Side-chain substitutions in a minibinder against Cu-Zn superoxide dismutase

The target was a Cu-Zn superoxide dismutase from Eubacteriales: MSDHPGRIPRVLLEGQPAARALVKGDGSHPELRGEVLFYPYQEGSLLLVRAAGFPADGFYGFHIHELGDCCTGGDIPFYCAGGHYNPQGREHPDHAGDLPVLLASGGRAYTILYTGRFRPWEVLDRSVVFHDHPDDYRSQPAGDSGGRIACGPIEAV

The starting design was a 66-residue minibinder: RIFTEEEMKKKLKELKKEGYDFDEDDVDILITDQFAQILFQDKKTKRLYAFLYIPNGEVFESSTER

This is the structural model for those sequences.
Amino acid sequence: MSDHPGRIPRVLLEGQPAARALVKGDGSHPELRGEVLFYPYQEGSLLLVRAAGFPADGFYGFHIHELGDCCTGGDIPFYCAGGHYNPQGREHPDHAGDLPVLLASGGRAYTILYTGRFRPWEVLDRSVVFHDHPDDYRSQPAGDSGGRIACGPIEAV
Amino acid sequence: RIFTEEEMKKKLKELKKEGYDFDEDDVDILITDQFAQILFQDKKTKRLYAFLYIPNGEVFESSTER
């Protein structure tokens, strides 16, 4: 069996996304903007992330949140998005919305990610949230990912 | 789980054989029931890498510096 990196799935070259989130930064991240495309793939979803305006190179938390409302509550960015999307009532890191971390370089992230936990249409009207620290995949409730820095509701395409 | 710590450590050895330069103490191995990721900084090139492993055997790489 081969685990070689670098293949681009044909669905990204030739297929159509079923859902999209346009992600925008909070007041502290006014240049942070991105697009997350959701493609049906295997038993779940292949995600294409194209974002810019990250403050530094590094790893960033990346989750689906239960509510498609990106409003800020008081001093908490994107408070209205609620917690991680978790229809099966599991603990982190096994929420359905717990996704692989993003890697930003030169302020940009261009990343292919996979999850088998949902098909794209299952997360319509939920939201995508970027976090300023990487998910540690251990800590409750959010993997110690830090503050929310960008949010976008997920819509059908 | 589809991915175990033992299997992911085997993948680390494979990455070293491919020429990536890292110490295991500086590698994050992240395992969930649906995917696994290996995150590290290559000591020679200083590039950050994320390798995402999915159940069908495919691997998706992200790295810094273009």

The site centred on a hydrophobic patch that included the target's Phe59, Pro100, Val101, Leu103, Leu113 and Tyr114, covered by the binder's strands. Beside it, binder loop 32–35 faced the target's Arg90, Asp94 and Arg117. All structures were generated computationally, and effects on binding were predicted by scoring them, not measured. Every substitution was in the binder, and each mutant was compared with the working design, the best so far.

The first mutant was D33N+L48I+L52M. Binder Asp33 had formed salt bridges with target Arg90 and Arg117, while both leucines lay on the hydrophobic patch. It scored far below the starting design. No reliable binding arrangement emerged, so lost charge pairing and disturbed packing remained only possible explanations.

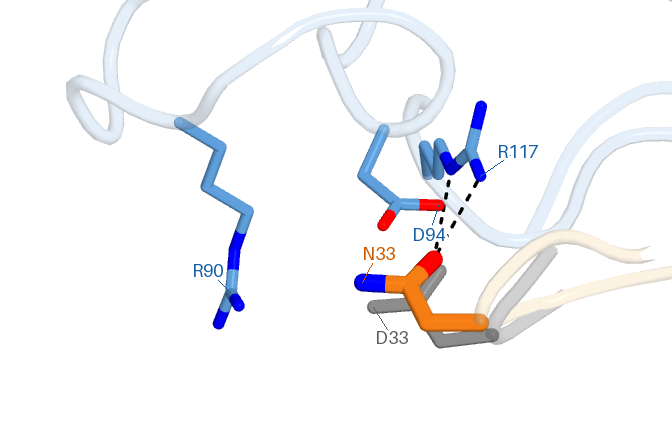
D33N beside target Arg90, Asp94 and Arg117, with the old side chain gray, the new one orange and target residues blue. Only one of the repeated predictions is pictured each time, with dashes for its possible hydrogen bonds; a bond that most other predictions lack is treated as absent in the text.

D33N+L52Y changed the same aspartate along with binder Leu52, which had touched target Pro100, Leu113 and Tyr114. This pair scored below the starting design. The tyrosine kept those contacts and added a hydrogen bond to the Tyr114 backbone. The asparagine hydrogen-bonded to target Arg117 but could form neither salt bridge, a likely cost.

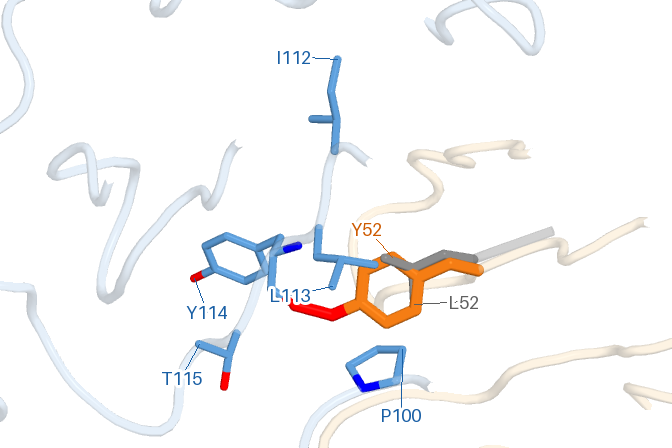
L52Y with target Pro100, Leu113 and Tyr114.

In D33E+E61Q+S62T, the bridging aspartate was replaced together with binder Glu61, which grazed target Pro5, and binder Ser62, which rested on target Leu103. The result scored below the starting design. Glutamate preserved both salt bridges, while the threonine met target Thr111 instead of Leu103. Either the longer acid or the shifted packing may have fitted less well.

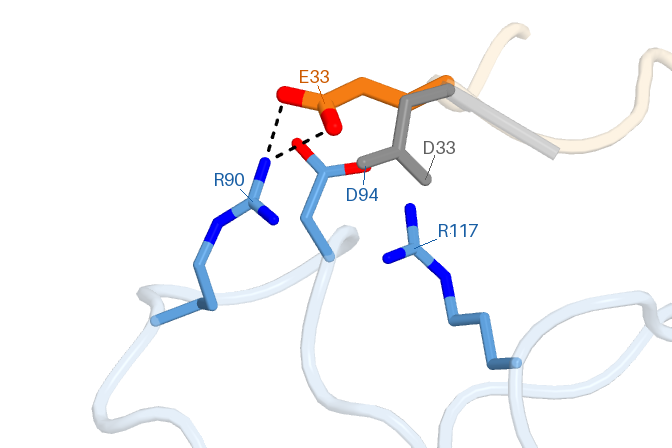
D33E among target Arg90, Asp94 and Arg117.

D33Q+E58Q neutralised two binder acids, Asp33 and Glu58, the latter paired with target Arg7 and hydrogen-bonded to Tyr41. It scored below the starting design. Both glutamines made hydrogen bonds, but the salt bridges vanished, as did one from binder Arg1 to target Asp94. Neutral amides probably complemented the target's arginines poorly.

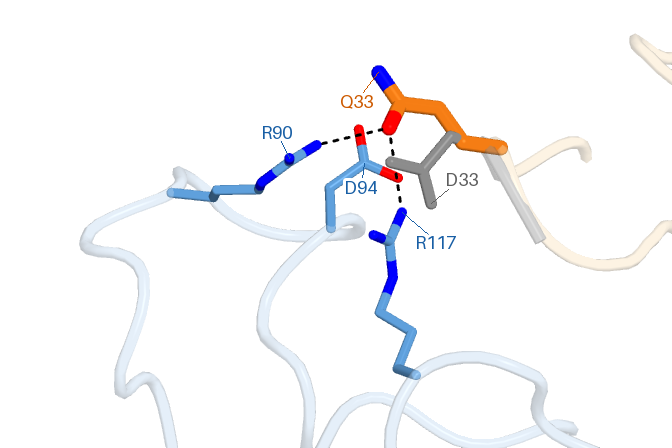
D33Q facing target Arg90, Asp94 and Arg117.

Next came D28K+F35W+S62N. In the binder, Asp28 had no lasting contact, Phe35 lay against target Leu99, Pro100 and Tyr137, and position 62 met target Leu103. The mutant scored above the starting design and became the working design. Tryptophan retained Leu99 and Pro100, asparagine retained Leu103, and lysine brushed target Asp136. The larger ring may have buried more surface, though the contacts did not explain the gain.

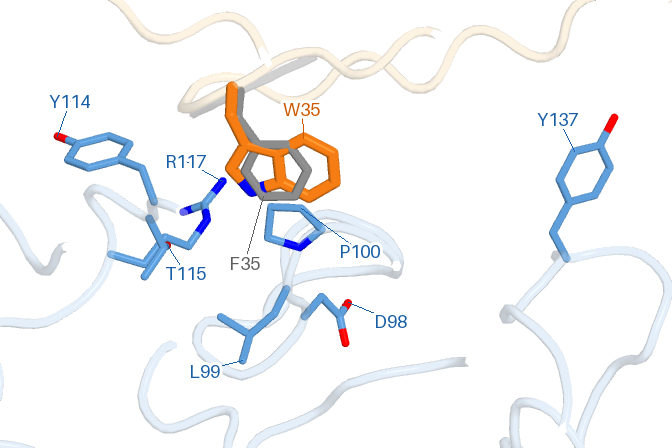
F35W with target Leu99, Pro100 and Tyr137.

L39F+L52I+I54L altered binder residues that had touched, respectively, target Phe59 and Val101, Pro100 and Leu113, and Tyr114. It scored below the working design. All those contacts survived, and the phenylalanine also reached target Pro134, but binder Pro55, Asn56 and Glu65 lost contacts while others gained them. The new shapes may have reseated the sheet unfavourably.

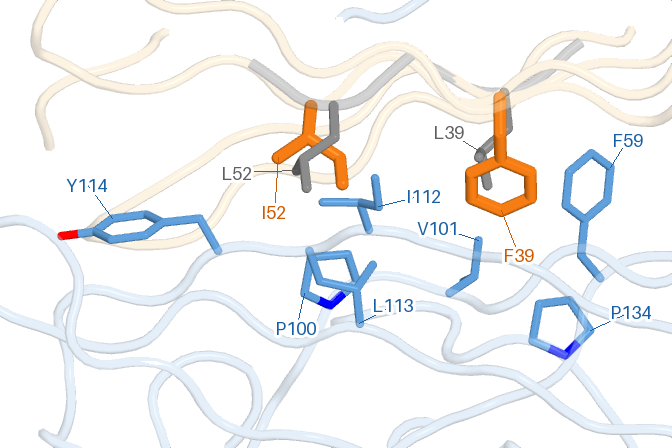
L39F and L52I against target Phe59, Pro100, Val101, Leu113 and Pro134.

Before R47K+T64P+E65L, binder Arg47 had no stable partner, Thr64 packed against target Asp57, Leu103 and Ser105, and binder Glu65 made a backbone hydrogen bond with target Ser105 and a salt bridge with Arg108. The mutant scored below the working design. Proline kept only Ser105, and leucine exchanged both polar interactions for contact with target Tyr110, plausibly loosening the binder's tail.

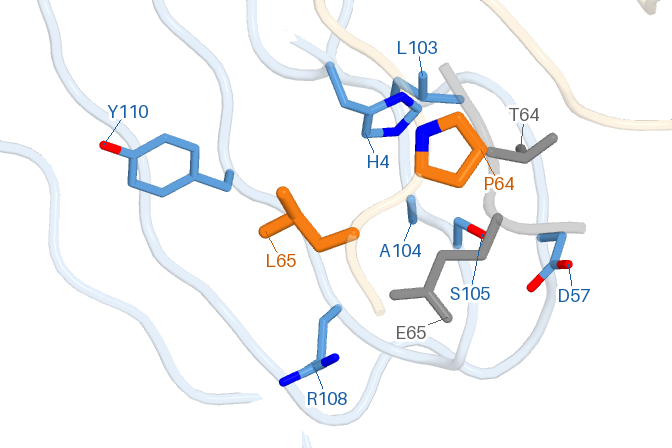
T64P and E65L near target Asp57, Leu103, Ser105, Arg108 and Tyr110.

L48I+A50I+T64N changed that threonine, binder Leu48, which covered target Gly58, Phe59 and Leu103, and binder Ala50, which skimmed the last two. Its score fell far below that of the working design. Both isoleucines met Phe59 and Leu103, but the asparagine held only target Ser105, and binder Gln37 and Leu39 lost target Val101. Crowding by β-branched side chains may have displaced the neighbouring strand.

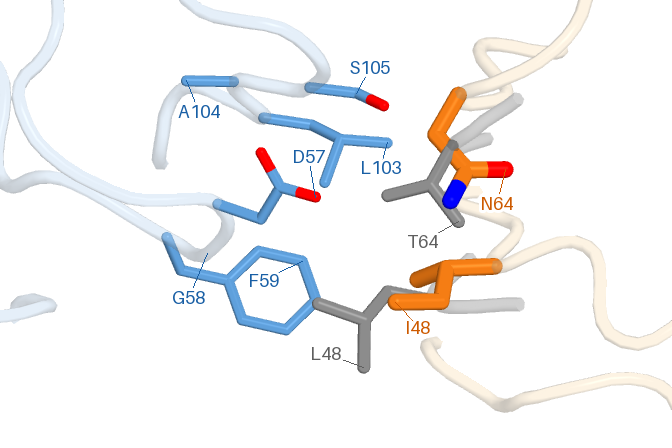
L48I and T64N with target Asp57, Gly58, Phe59, Leu103 and Ser105.

D33L+A50I+L52Y replaced the acid between the target's arginines and enlarged two residues over the hydrophobic patch. It scored far below the working design and could not be placed on the target with confidence. Lost charge and excess bulk were plausible causes, but there were no dependable contacts to check.

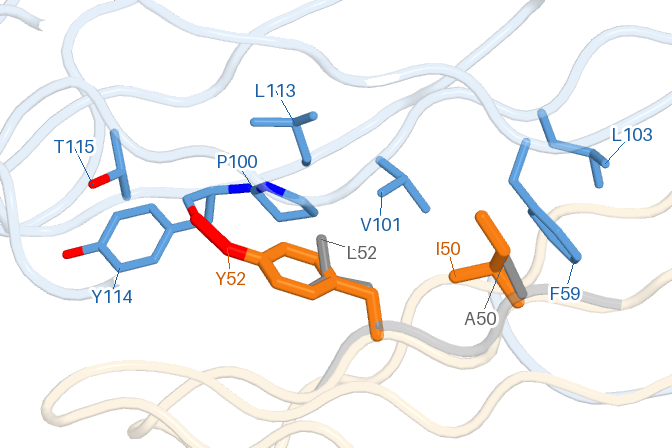
L52Y and A50I with target Phe59, Pro100, Leu103 and Leu113.

N56D+S63Y involved binder Asn56, which touched target Gln42, and binder Ser63, which grazed target Leu103 and Ser105. The pair scored below the working design. Aspartate hydrogen-bonded to target Tyr41 and Gln42, and tyrosine to target Ser2, but binder Glu58 lost its bond to Tyr41. The two nearby acids may have competed.

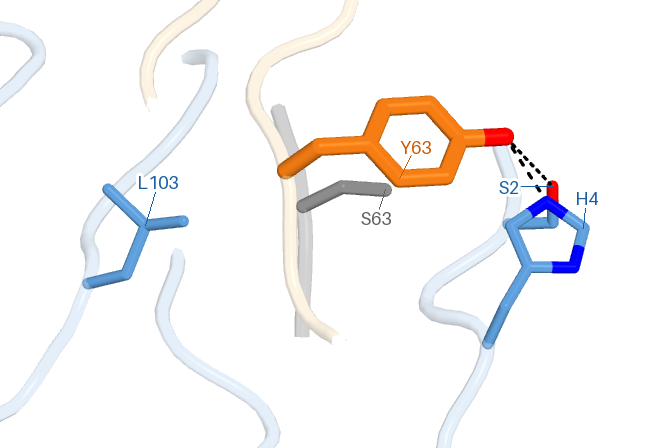
S63Y near target Ser2, His4 and Leu103.

In L39V+Y49V+P55I, the original leucine had covered target Phe59 and Val101, the tyrosine had brushed Phe59 and Leu103, and the proline had rested on Tyr114. This mutant scored below the working design. Binder Val39 no longer reached target Val101, and binder Ile55 found no steady partner, suggesting poorer coverage of the patch.

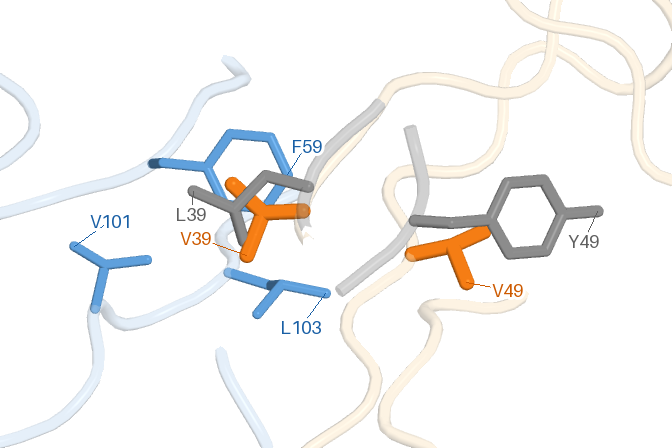
L39V and Y49V over target Phe59, Val101 and Leu103.

Q34D+E65N replaced binder Gln34, which lay against target Gly116 and Arg117, and the glutamate paired with target Arg108. It scored above the working design, and both substitutions were carried forward. The aspartate added hydrogen bonds to target Thr115 and the Gly116 backbone, while the asparagine kept the backbone bond with target Ser105 without the salt bridge. A short acid near Arg117 probably helped, although it was not tested alone.

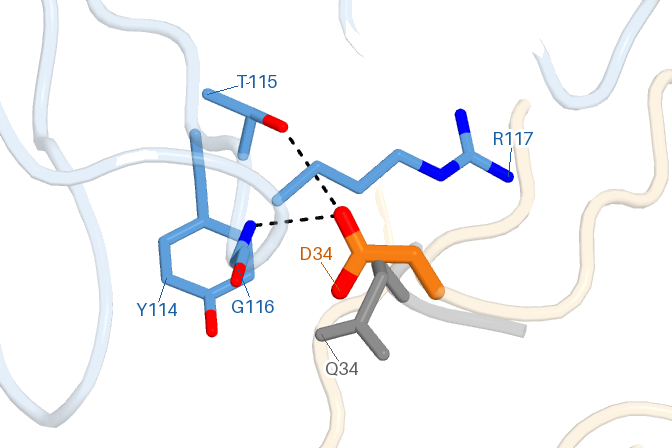
Q34D beside target Thr115, Gly116 and Arg117.

T32S+F51Y+E61S followed. The threonine had touched target Tyr137, the phenylalanine had no persistent contact, and the glutamate only just reached target Ser2. Scoring above the working design, this mutant took its place. Binder Ser32 hydrogen-bonded to target Arg117, while the other two new residues skimmed the target's N-terminus, where Met1 and Asp3 gained contacts with binder Tyr20 and Arg47. Either region could have contributed.

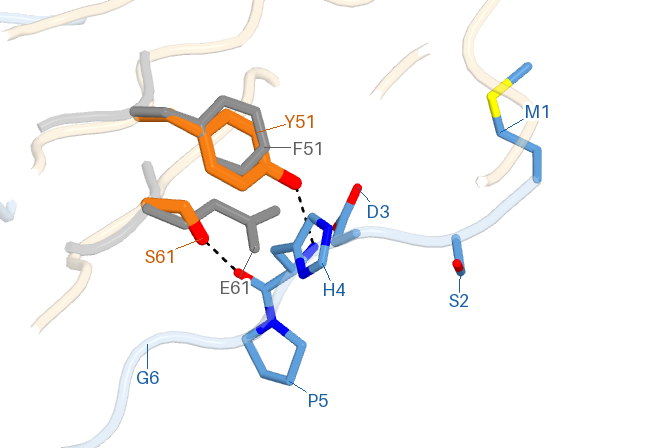
E61S and F51Y along target Met1 to Gly6.

Y51I+S61E changed the two residues that lightly touched target Asp3, His4 and Pro5. It scored about level with the working design, which was retained. Isoleucine had no steady contact, and glutamate lay against His4. Both positions thus seemed tolerant, pointing indirectly to binder Ser32 as a source of the preceding gain.

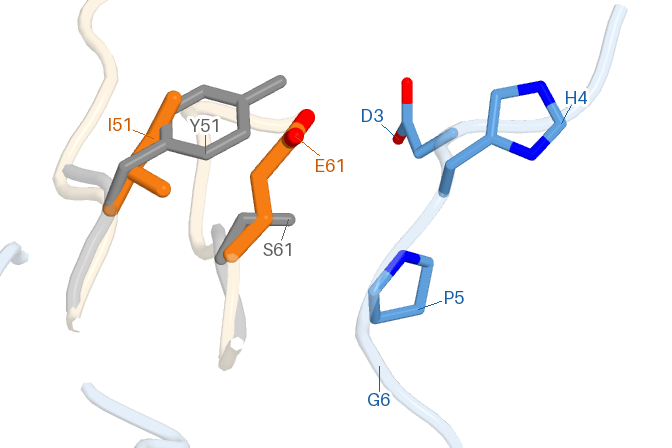
S61E and Y51I near target Asp3, His4 and Pro5.

W35G+Y51I+T64S combined the same isoleucine with changes to binder Trp35, then against target Leu99, Pro100, Thr115 and Tyr137, and binder Thr64, against target Asp57, Leu103 and Ser105. It scored far below the working design. Glycine kept none of the ring's contacts, and serine only grazed Leu103 and Ser105. Removing the ring was probably the main cost, though the serine may have added to it.

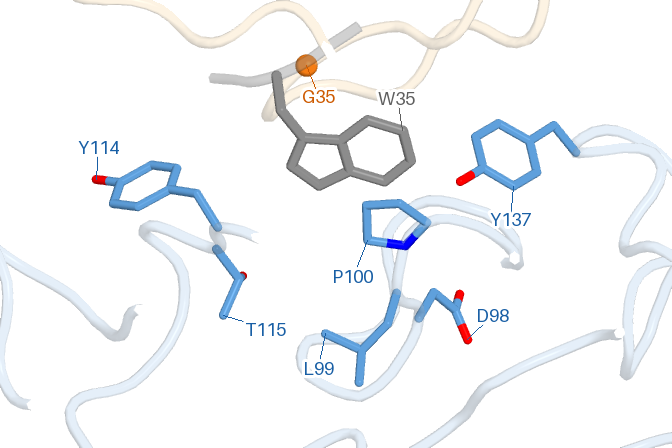
W35G with target Leu99, Pro100, Thr115 and Tyr137.

In R1M+D34Q+Y51F, the arginine had sat near the like-charged target Arg117, the aspartate had bonded to the backbone of target Gly116, and the tyrosine had brushed target Asp3. The mutant scored below the working design. Methionine and phenylalanine made no lasting contacts, glutamine packed without the hydrogen bond, and binder Arg47 lost its salt bridge to Asp3. These losses apparently outweighed any relief from repulsion.

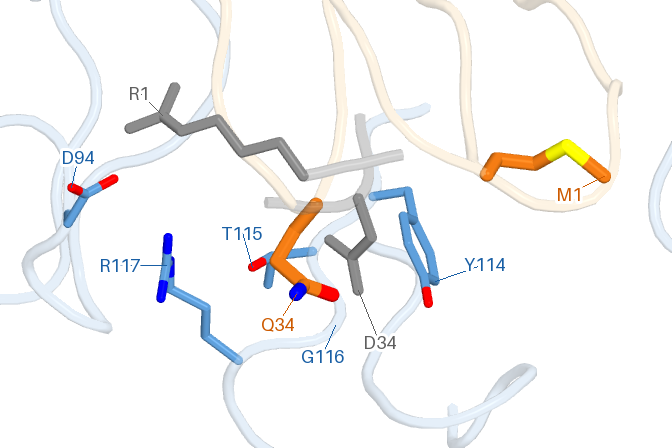
D34Q and R1M near target Asp94, Gly116 and Arg117.

The best design overall carried D28K+T32S+Q34D+F35W+F51Y+E61S+S62N+E65N and scored far above the start, with a confidently predicted interface. Its sequence was: RIFTEEEMKKKLKELKKEGYDFDEDDVKILISDDWAQILFQDKKTKRLYAYLYIPNGEVFSNSTNR

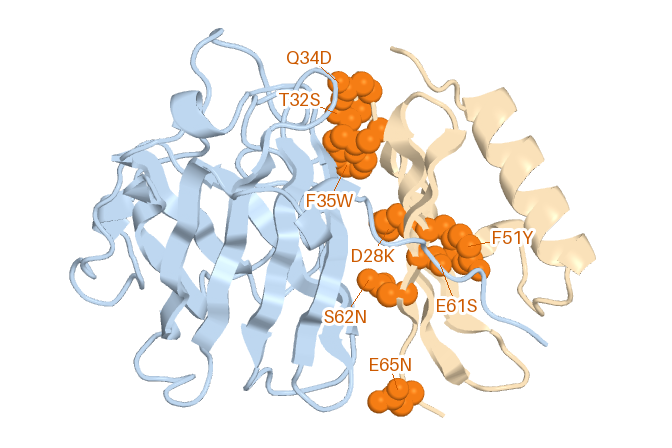
The final complex, with the target pale blue, the binder pale orange and side chains that differ from the start as orange spheres.

Taken together, the predictions favoured a binder loop with short polar residues, Ser32, Asp33 and Asp34, facing the target's Arg90, Gly116 and Arg117, followed by a large aromatic at position 35 over target Leu99 and Pro100. On the binder's strands they favoured leucines at 39, 48 and 52 and a small alanine at 50 against the hydrophobic patch, with Thr64 holding the tail. Binder Ile54 and Pro55 covered target Tyr114, while binder Gln37 and Phe60 also lay in the interface but were never varied.

The predictions disfavoured every mutant that replaced binder Asp33, even with glutamate, as well as those that reshaped these leucines, enlarged Ala50, replaced Thr64 or removed the ring at 35. Binder positions 51 and 61 appeared more forgiving. Because substitutions always came in groups, these preferences remained inferences about individual residues.